# A nanobody against the helical face of a nucleotidyltransferase substrate binding protein

A helical surface that mixes oily and polar side chains poses a chemical problem. Covering the oily groups is favorable, but any polar group buried along the way loses its water and needs another partner. The target here, a nucleotidyltransferase substrate binding protein from Gammaproteobacteria, presented such a surface.

Target sequence: MTVKDVRWKQRFNHYHNAFHELKESIVLANTRPLSKLEKQGVIQGFEYTFELAWNLLKDYLTFQGHTRLVGSRDTIREAFKRELIMNGEVWMEMIKSRNLVAHAYDREIAEQIYTDIFSLFFSELEMLYVNFLQRSREEEN

Starting nanobody: QVQLQESGGGLVQPGGSLRLSCAASGTSFGRYGVGWYRQAPGKERELVASIISALTTNYAESVEGRFTISRDNVKNTLYLQMNSLKPEDTAMYYCRDNVSGSWGQGTQVTVSS

In silico complex, binder last:
């Protein structure tokens, strides 16, 4: 419709929805222990939310003139360099955990991924959300 | 394994205030997923307040606006400030580290008119 309908803003709308679904799961986990099935749901929600997260960063950096970003590691390194994210090491751990999701049928792998989402990754995804919510409001013209 | 010890409970009149403390030992509290729960006689244990993340604190609807959770990482202690207490707040109050699954022993809060 307008010049304001840019790719990273469209990506952010999807990220907003995925993040809030993940947040509901984390809120539930603080209310009561989650079942094995529910923990698998959290892991899948994390994978989806993280894919949107690094693609949001890629779309934003591309919009700012940074091209030739290849994959999540390259994107996250550039995002850290540009101070779009502050905890680059946590983001690299998210890449590793995202890659392990295919092996989440293994109980120990699933539990480790779930624990890291609950105790560490969710907060990083939340900070990204708040950061880009602010950017979307400041750059709405 | 984190060990948790609650304190600060007691008998208070409606409208009064109490501050609960939960000291952690053995290891520190987890970074997130730490909170206060309560159990009234004949009821299931329920969430009161938890620190979910750097930016998010969750409160049960029944205590929102009256209770405040906080933490002091130097003292390795979790707090619950309870204001405007009501008889329905009467319960055994527990702190929990949800990552480890550890519970404290509980501290009784009784609000009696």
């Amino acid at each position: 419709m307008t010049v304001k309908d840019v790719r990273w803003k469209q990506r952010f709308n999807h990220y907003h929805n995925a993040f809030h679904e993940l947040k509901e799961s984390i809120v539930l986990a603080n209310t009561r222990p989650l079942s094995k099935l529910e923990k698998q749901g959290v892991i899948q929600g994390f994978e989806y939310t993280f894919e949107l997260a690094w693609n949001l960063l890629k779309d934003y950096l591309t919009f700012q003139g940074h091209t030739r970003l290849v994959g999540s590691r390259d994107t996250i390194r550039e995002a850290f360099k540009r101070e779009l994210i502050m905890n680059g090491e946590v983001w690299m751990e998210m890449i590793k955990s995202r890659n392990l999701v295919a092996h989440a049928y293994d109980r120990e792998i699933a539990e480790q991924i779930y624990t890291d989402i609950f105790s560490l990754f969710f907060s990083e995804l939340e900070m990204l959300y708040v950061n880009f919510l602010q950017r979307s409001r400041e750059e709405e013209n | 394994q984190v060990q948790l010890q609650e304190s600060g409970g007691g008998l208070v009149q409606p409208g009064g205030s109490l501050r609960l403390s939960c000291a952690a030992s053995g290891t520190s509290f987890g970074r997130y997923g730490v909170g206060w729960y309560r159990q009234a006689p004949g009821k299931e244990r329920e969430l009161v307040a938890s620190i979910i993340s750097a930016l998010t604190t969750n409160y049960a609807e029944s205590v929102e606006g009256r209770f405040t959770i906080s933490r002091d990482n130097v003292k390795n202690t979790l707090y619950l400030q309870m204001n405007s207490l009501k008889p329905e707040d009467t319960a055994m109050y527990y702190c929990r580290d949800n990552v480890s699954g550890s519970w404290g022993q509980g501290t009784q809060v009784t609000v009696s008119s």

Residues were numbered sequentially along each chain, not by an antibody scheme. All structures and outcomes were computed predictions, and none was tested by experiment.

At the start, the binder's CDR2 loop stretched from the target's Val27 and Asn30 across Phe122, Ser123 and Glu126 to Met127 and Val130. CDR3 met the target's Asn30 and Phe118, CDR1 rested on its Ser123, and the framework touched its Asn30 and Thr31. Each candidate made one change to the running best, initially this design.

## The CDR1 edge

The first candidate, Y32F, removed the hydroxyl from the binder's Tyr32, which lay against the target's Ser123. Predicted binding was essentially unchanged, and the starting design stayed. Phenylalanine made the same contact, suggesting that the hydroxyl contributed little.

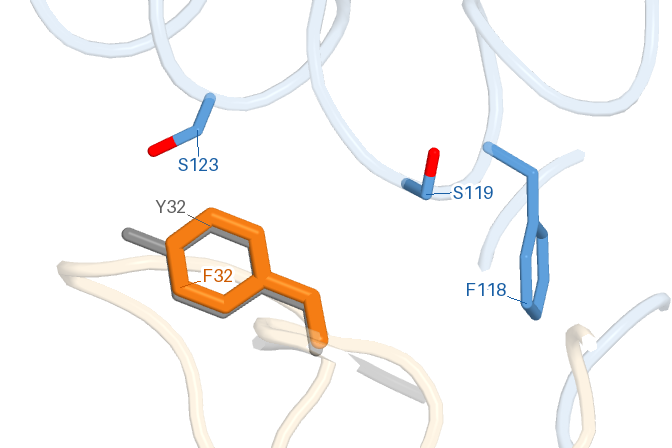
Y32F beside the target's Phe118, Ser119 and Ser123, with the old side chain in gray, the new one in orange and target residues in blue. Throughout, dashed lines are the polar contacts of just the one model drawn; some don't hold up in repeat predictions, and the text doesn't count them.

R31H replaced the binder's Arg31, which only grazed the target's Ser119 and Leu120. This candidate was a poorer predicted binder and was dropped. Histidine brushed Ser119 alone, and the binder's Ile52 lost contact with the target's Phe122, so the cost may have been indirect.

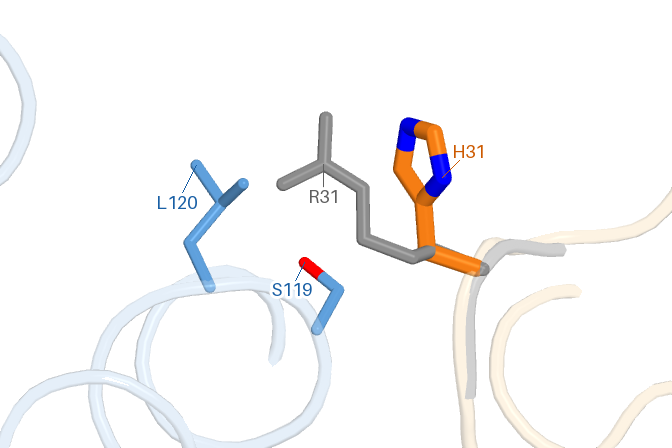
R31H with the target's Ser119 and Leu120.

## CDR2 over the target's Val27

The binder's Ile52 sat among the target's Val27, Asn30 and Phe122, and I52W put tryptophan there. The modelled interface deteriorated severely, and isoleucine stayed. The nanobody could no longer be placed reliably, perhaps because the indole was too large for the space between the helices.

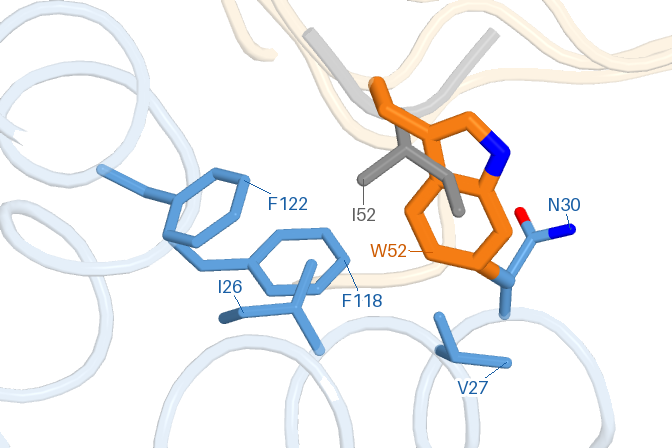
I52W with the target's Ile26, Val27, Asn30, Phe118 and Phe122.

N58Y exchanged the binder's Asn58, which scarcely reached the target's Val27, for tyrosine. It made no appreciable difference to predicted binding and was not kept. The ring settled on Val27, and the binder's Leu47 and Ser50 gained packing and a hydrogen bond, respectively, with the target's Asn30. However, the binder's Ile52 left the target's Phe122, possibly cancelling these gains.

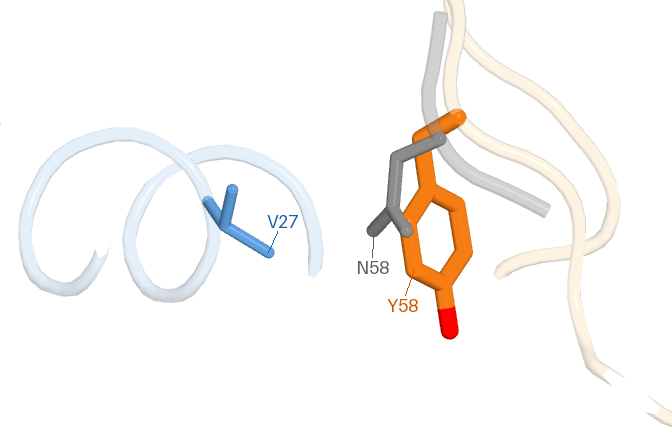
N58Y with the target's Val27.

## CDR3 between the target's Asn30 and Phe118

N98V placed valine where the binder's Asn98 had hydrogen-bonded to the target's Asn30 and leaned on its Phe118. The change was predicted to strengthen binding, and this candidate became the running best. Valine gave up the hydrogen bond but fitted against Ala29, Asn30 and Phe118 of the target. The binder's Tyr37 now also packed against Asn30, while its Arg96 bonded to the Ala29 backbone and met the target's Pro33. A compact nonpolar group probably filled this space better than an amide, which is costly to strip of water.

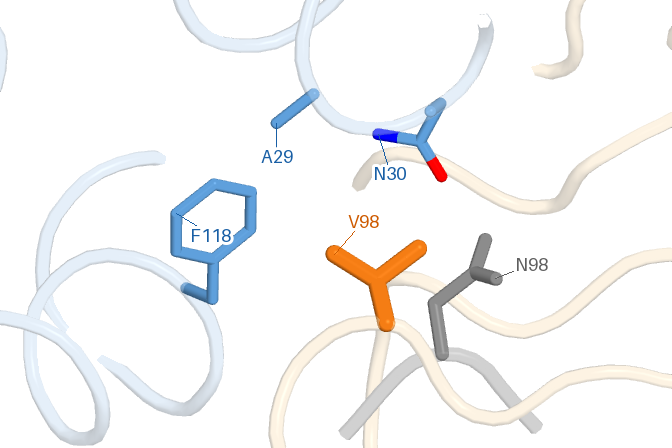
N98V with the target's Ala29, Asn30 and Phe118.

V98T then swapped a methyl for a hydroxyl on that valine, which touched the target's Ala29, Asn30 and Phe118. The result was a far poorer predicted binder, so valine remained. Threonine kept Phe118 and restored a hydrogen bond to Asn30, but lost the packing against Ala29 and Asn30. Since the two side chains have nearly the same shape, polarity was the likely cause.

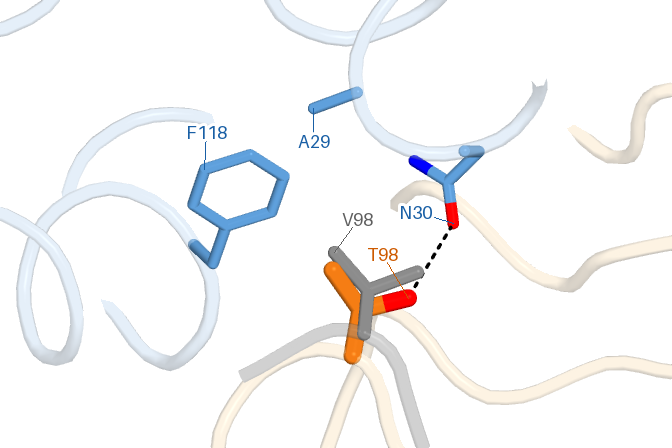
V98T with the target's Ala29, Asn30 and Phe118.

## Around the target's Glu126 and Asn30

The binder's Thr56 formed a hydrogen bond with the target's Glu126. With T56H, the modelled interface deteriorated, and the change was discarded. Histidine only skimmed the target's Lys23 and Glu126, so its ring apparently could not reproduce the short hydroxyl's bond to the carboxylate.

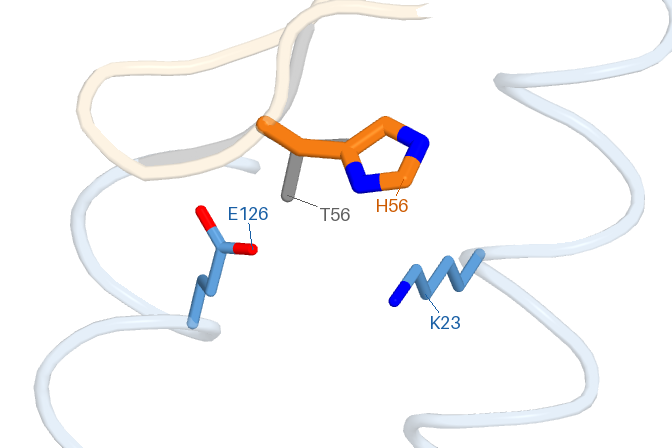
T56H with the target's Lys23 and Glu126.

V34S altered the binder's Val34, a CDR1 residue in marginal contact with the target's Asn30. It was predicted to weaken binding and was set aside. Serine made no lasting contact with the target, and so small a loss did not explain the result. Valine may have supported the nanobody's own fold.

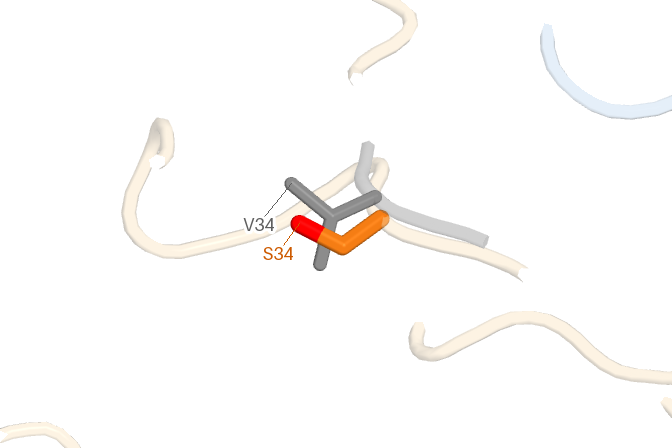
V34S, with no target residue near enough to be drawn.

R96Y replaced the binder's Arg96, which bonded to the backbone of the target's Ala29 and lay against its Pro33. Predicted binding weakened sharply, and arginine was retained. Tyrosine hardly reached either partner, and the binder's Val99 came away from the target's Phe118. A rigid ring probably could not deliver a hydrogen bond donor to that backbone as the long, flexible arginine had.

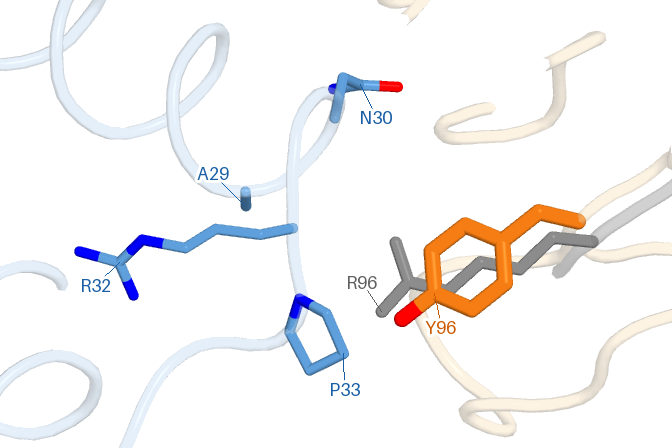
R96Y with the target's Ala29, Asn30, Arg32 and Pro33.

In the running best, the binder's Leu55 rested on the target's Glu126 and Met127. L55H gave a much poorer predicted binder and was rejected. Histidine kept both contacts and added a bond from its backbone to Glu126, but the backbone of the binder's Ala54 lost its bond to the target's Ser123. The flat, polar ring may have shifted the loop.

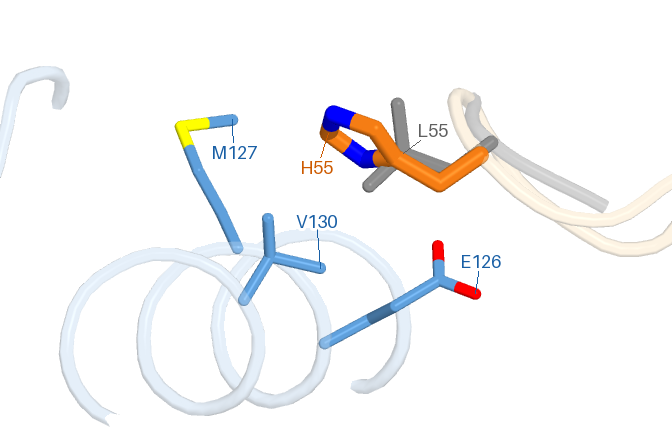
L55H with the target's Glu126, Met127 and Val130.

## Along the target from Tyr114 to Val130

V99P introduced proline at the binder's Val99, which by then touched the target's Thr115 and Phe118. The modelled interface improved, and the change joined N98V in the running best. Proline held both contacts and also reached the target's Tyr114. Elsewhere, the binder's Ser50 gained a hydrogen bond to the target's Asn30, while Arg96 of the binder left Pro33 of the target. Proline often sits well against aromatic rings, and it may also have stiffened CDR3 in a suitable shape.

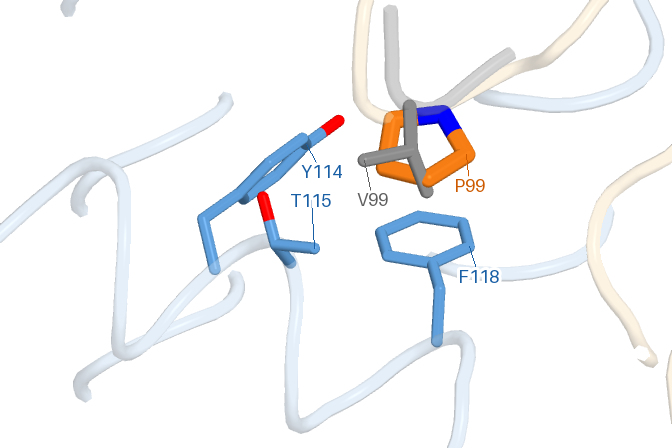
V99P with the target's Tyr114, Thr115 and Phe118.

S53N enlarged the binder's Ser53, which was tucked against the target's Phe122 and Ser123 and hydrogen-bonded to its Glu126. This was predicted to weaken binding greatly, so serine stayed. No trustworthy arrangement of the complex emerged. Plausibly the site had room for a hydroxyl but not for an amide.

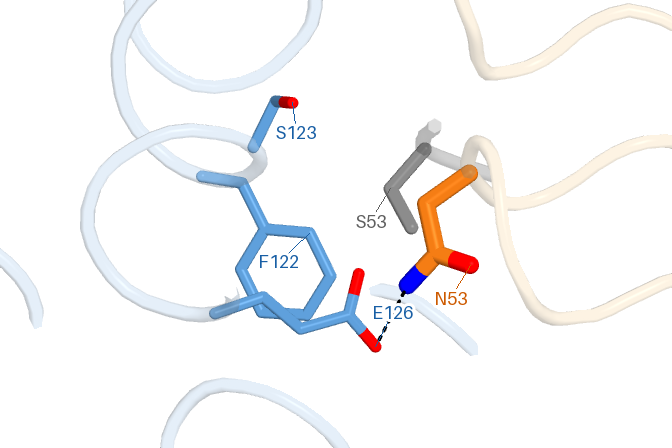
S53N with the target's Phe122, Ser123 and Glu126.

The binder's Leu55 now covered the target's Glu126, Met127 and Val130, and L55M made it methionine. The candidate was about as good a predicted binder as the running best, which kept leucine. Methionine covered the same residues, suggesting that either nonpolar chain could serve this patch.

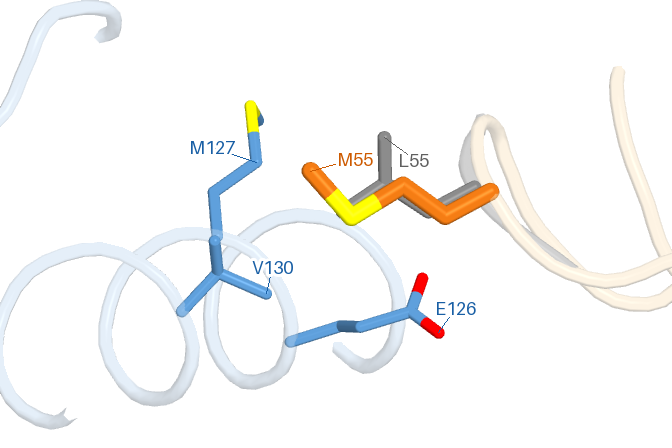
L55M with the target's Glu126, Met127 and Val130.

V98A trimmed the binder's Val98, which bridged the target's Ala29, Asn30 and Phe118. The modelled interface deteriorated badly, and valine was kept. Alanine held only Phe118. The binder's Arg96 lost its bond to Ala29 and its Pro99 left the target's Tyr114 and Thr115, although the binder's Ile52 gained contact with Asn30. Together with asparagine and threonine, alanine suggested that this position needed both nonpolar character and enough bulk to span the helices.

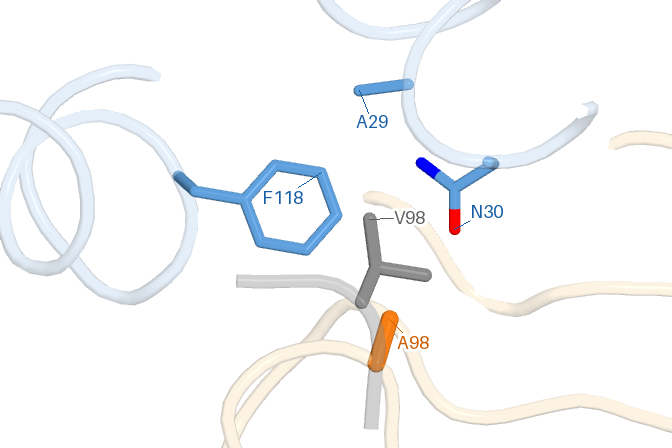
V98A with the target's Ala29, Asn30 and Phe118.

L55E put glutamate in place of the binder's Leu55, over the target's Glu126, Met127 and Val130. A poorer predicted binder resulted, and it was not carried forward. Glutamate lay against Glu126 and bonded to it through the backbone, but lost Met127 and Val130; the binder's Arg96 regained the target's Pro33. Lost nonpolar contact and repulsion between carboxylates were likely costs, though charge could not explain why histidine had fared so poorly here.

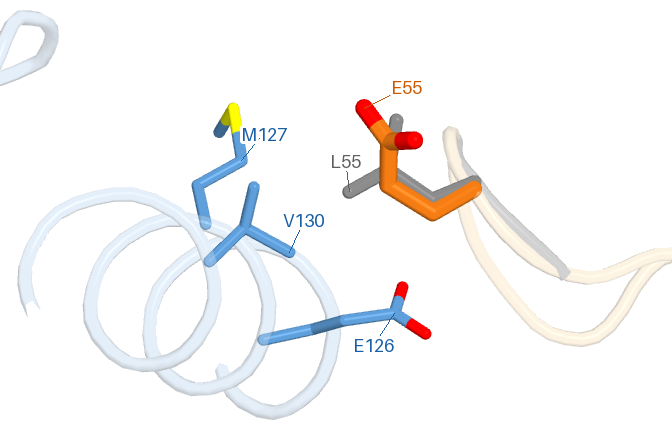
L55E with the target's Glu126, Met127 and Val130.

## The flanks of the interface

N58L brought leucine to the binder's Asn58, still only in glancing contact with the target's Val27. This candidate was a better predicted binder and became the running best. Leucine packed against the target's Val27 and Asn30, and the binder's Ile52 reached the target's Ile26. The binder's Ser50 stopped packing against Asn30 but kept its hydrogen bond. Leucine may have fitted more neatly than tyrosine, although tyrosine had been tried in an earlier design.

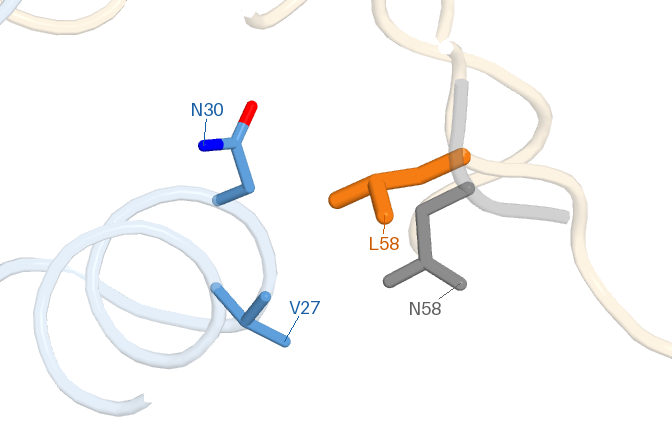
N58L with the target's Val27 and Asn30.

Y32K substituted lysine for the binder's Tyr32, which now lay on the target's Ser119 and Ser123. The change was predicted to weaken binding and was left out. Lysine merely brushed the target's Phe118, Ser119 and Ser123, and the binder's Leu55 lost the target's Val130. Since phenylalanine had been tolerated, the broad ring was probably what mattered.

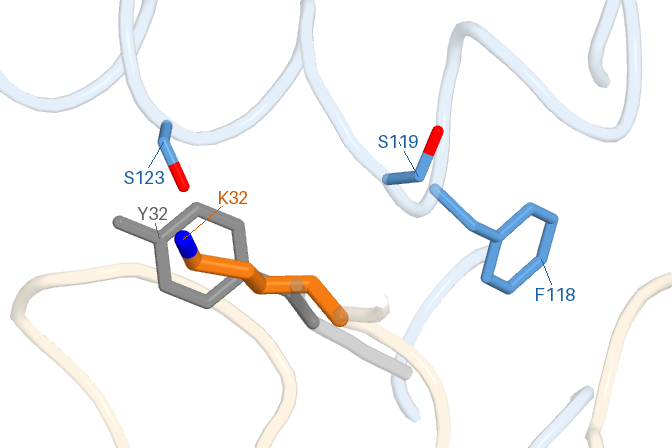
Y32K with the target's Phe118, Ser119 and Ser123.

## The whole interface

The best design overall carried N58L, N98V and V99P. It was a far better predicted binder than the start, and its interface was modelled with confidence.

Final nanobody: QVQLQESGGGLVQPGGSLRLSCAASGTSFGRYGVGWYRQAPGKERELVASIISALTTLYAESVEGRFTISRDNVKNTLYLQMNSLKPEDTAMYYCRDVPSGSWGQGTQVTVSS

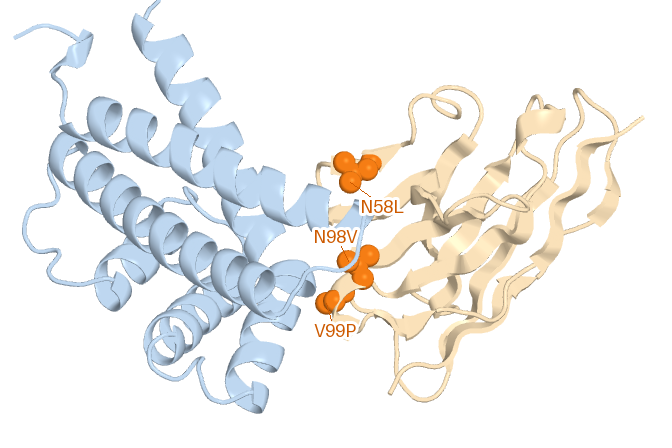
The final complex, with the target in pale blue, the binder in pale orange and the side chains that differ from the start as orange spheres.

The predictions favored moderately sized nonpolar side chains on the binder. These were valine at 98 between the target's Ala29, Asn30 and Phe118, proline at 99 against its Tyr114, Thr115 and Phe118, leucine at 58 on its Val27 and Asn30, isoleucine at 52 by its Ile26 and Phe122, and leucine or methionine at 55 over its Met127 and Val130.

They also favored keeping the binder's small hydroxyls, Ser53 and Thr56, on the target's Glu126, and the binder's Arg96 on the backbone of the target's Ala29. In CDR1, they supported an aromatic ring at 32 and leaving Arg31 and Val34 alone. The changes to avoid were added bulk at binder positions 52, 53 and 56, polar or charged groups at 55, and a smaller or polar residue at 98, even one that offered a hydrogen bond.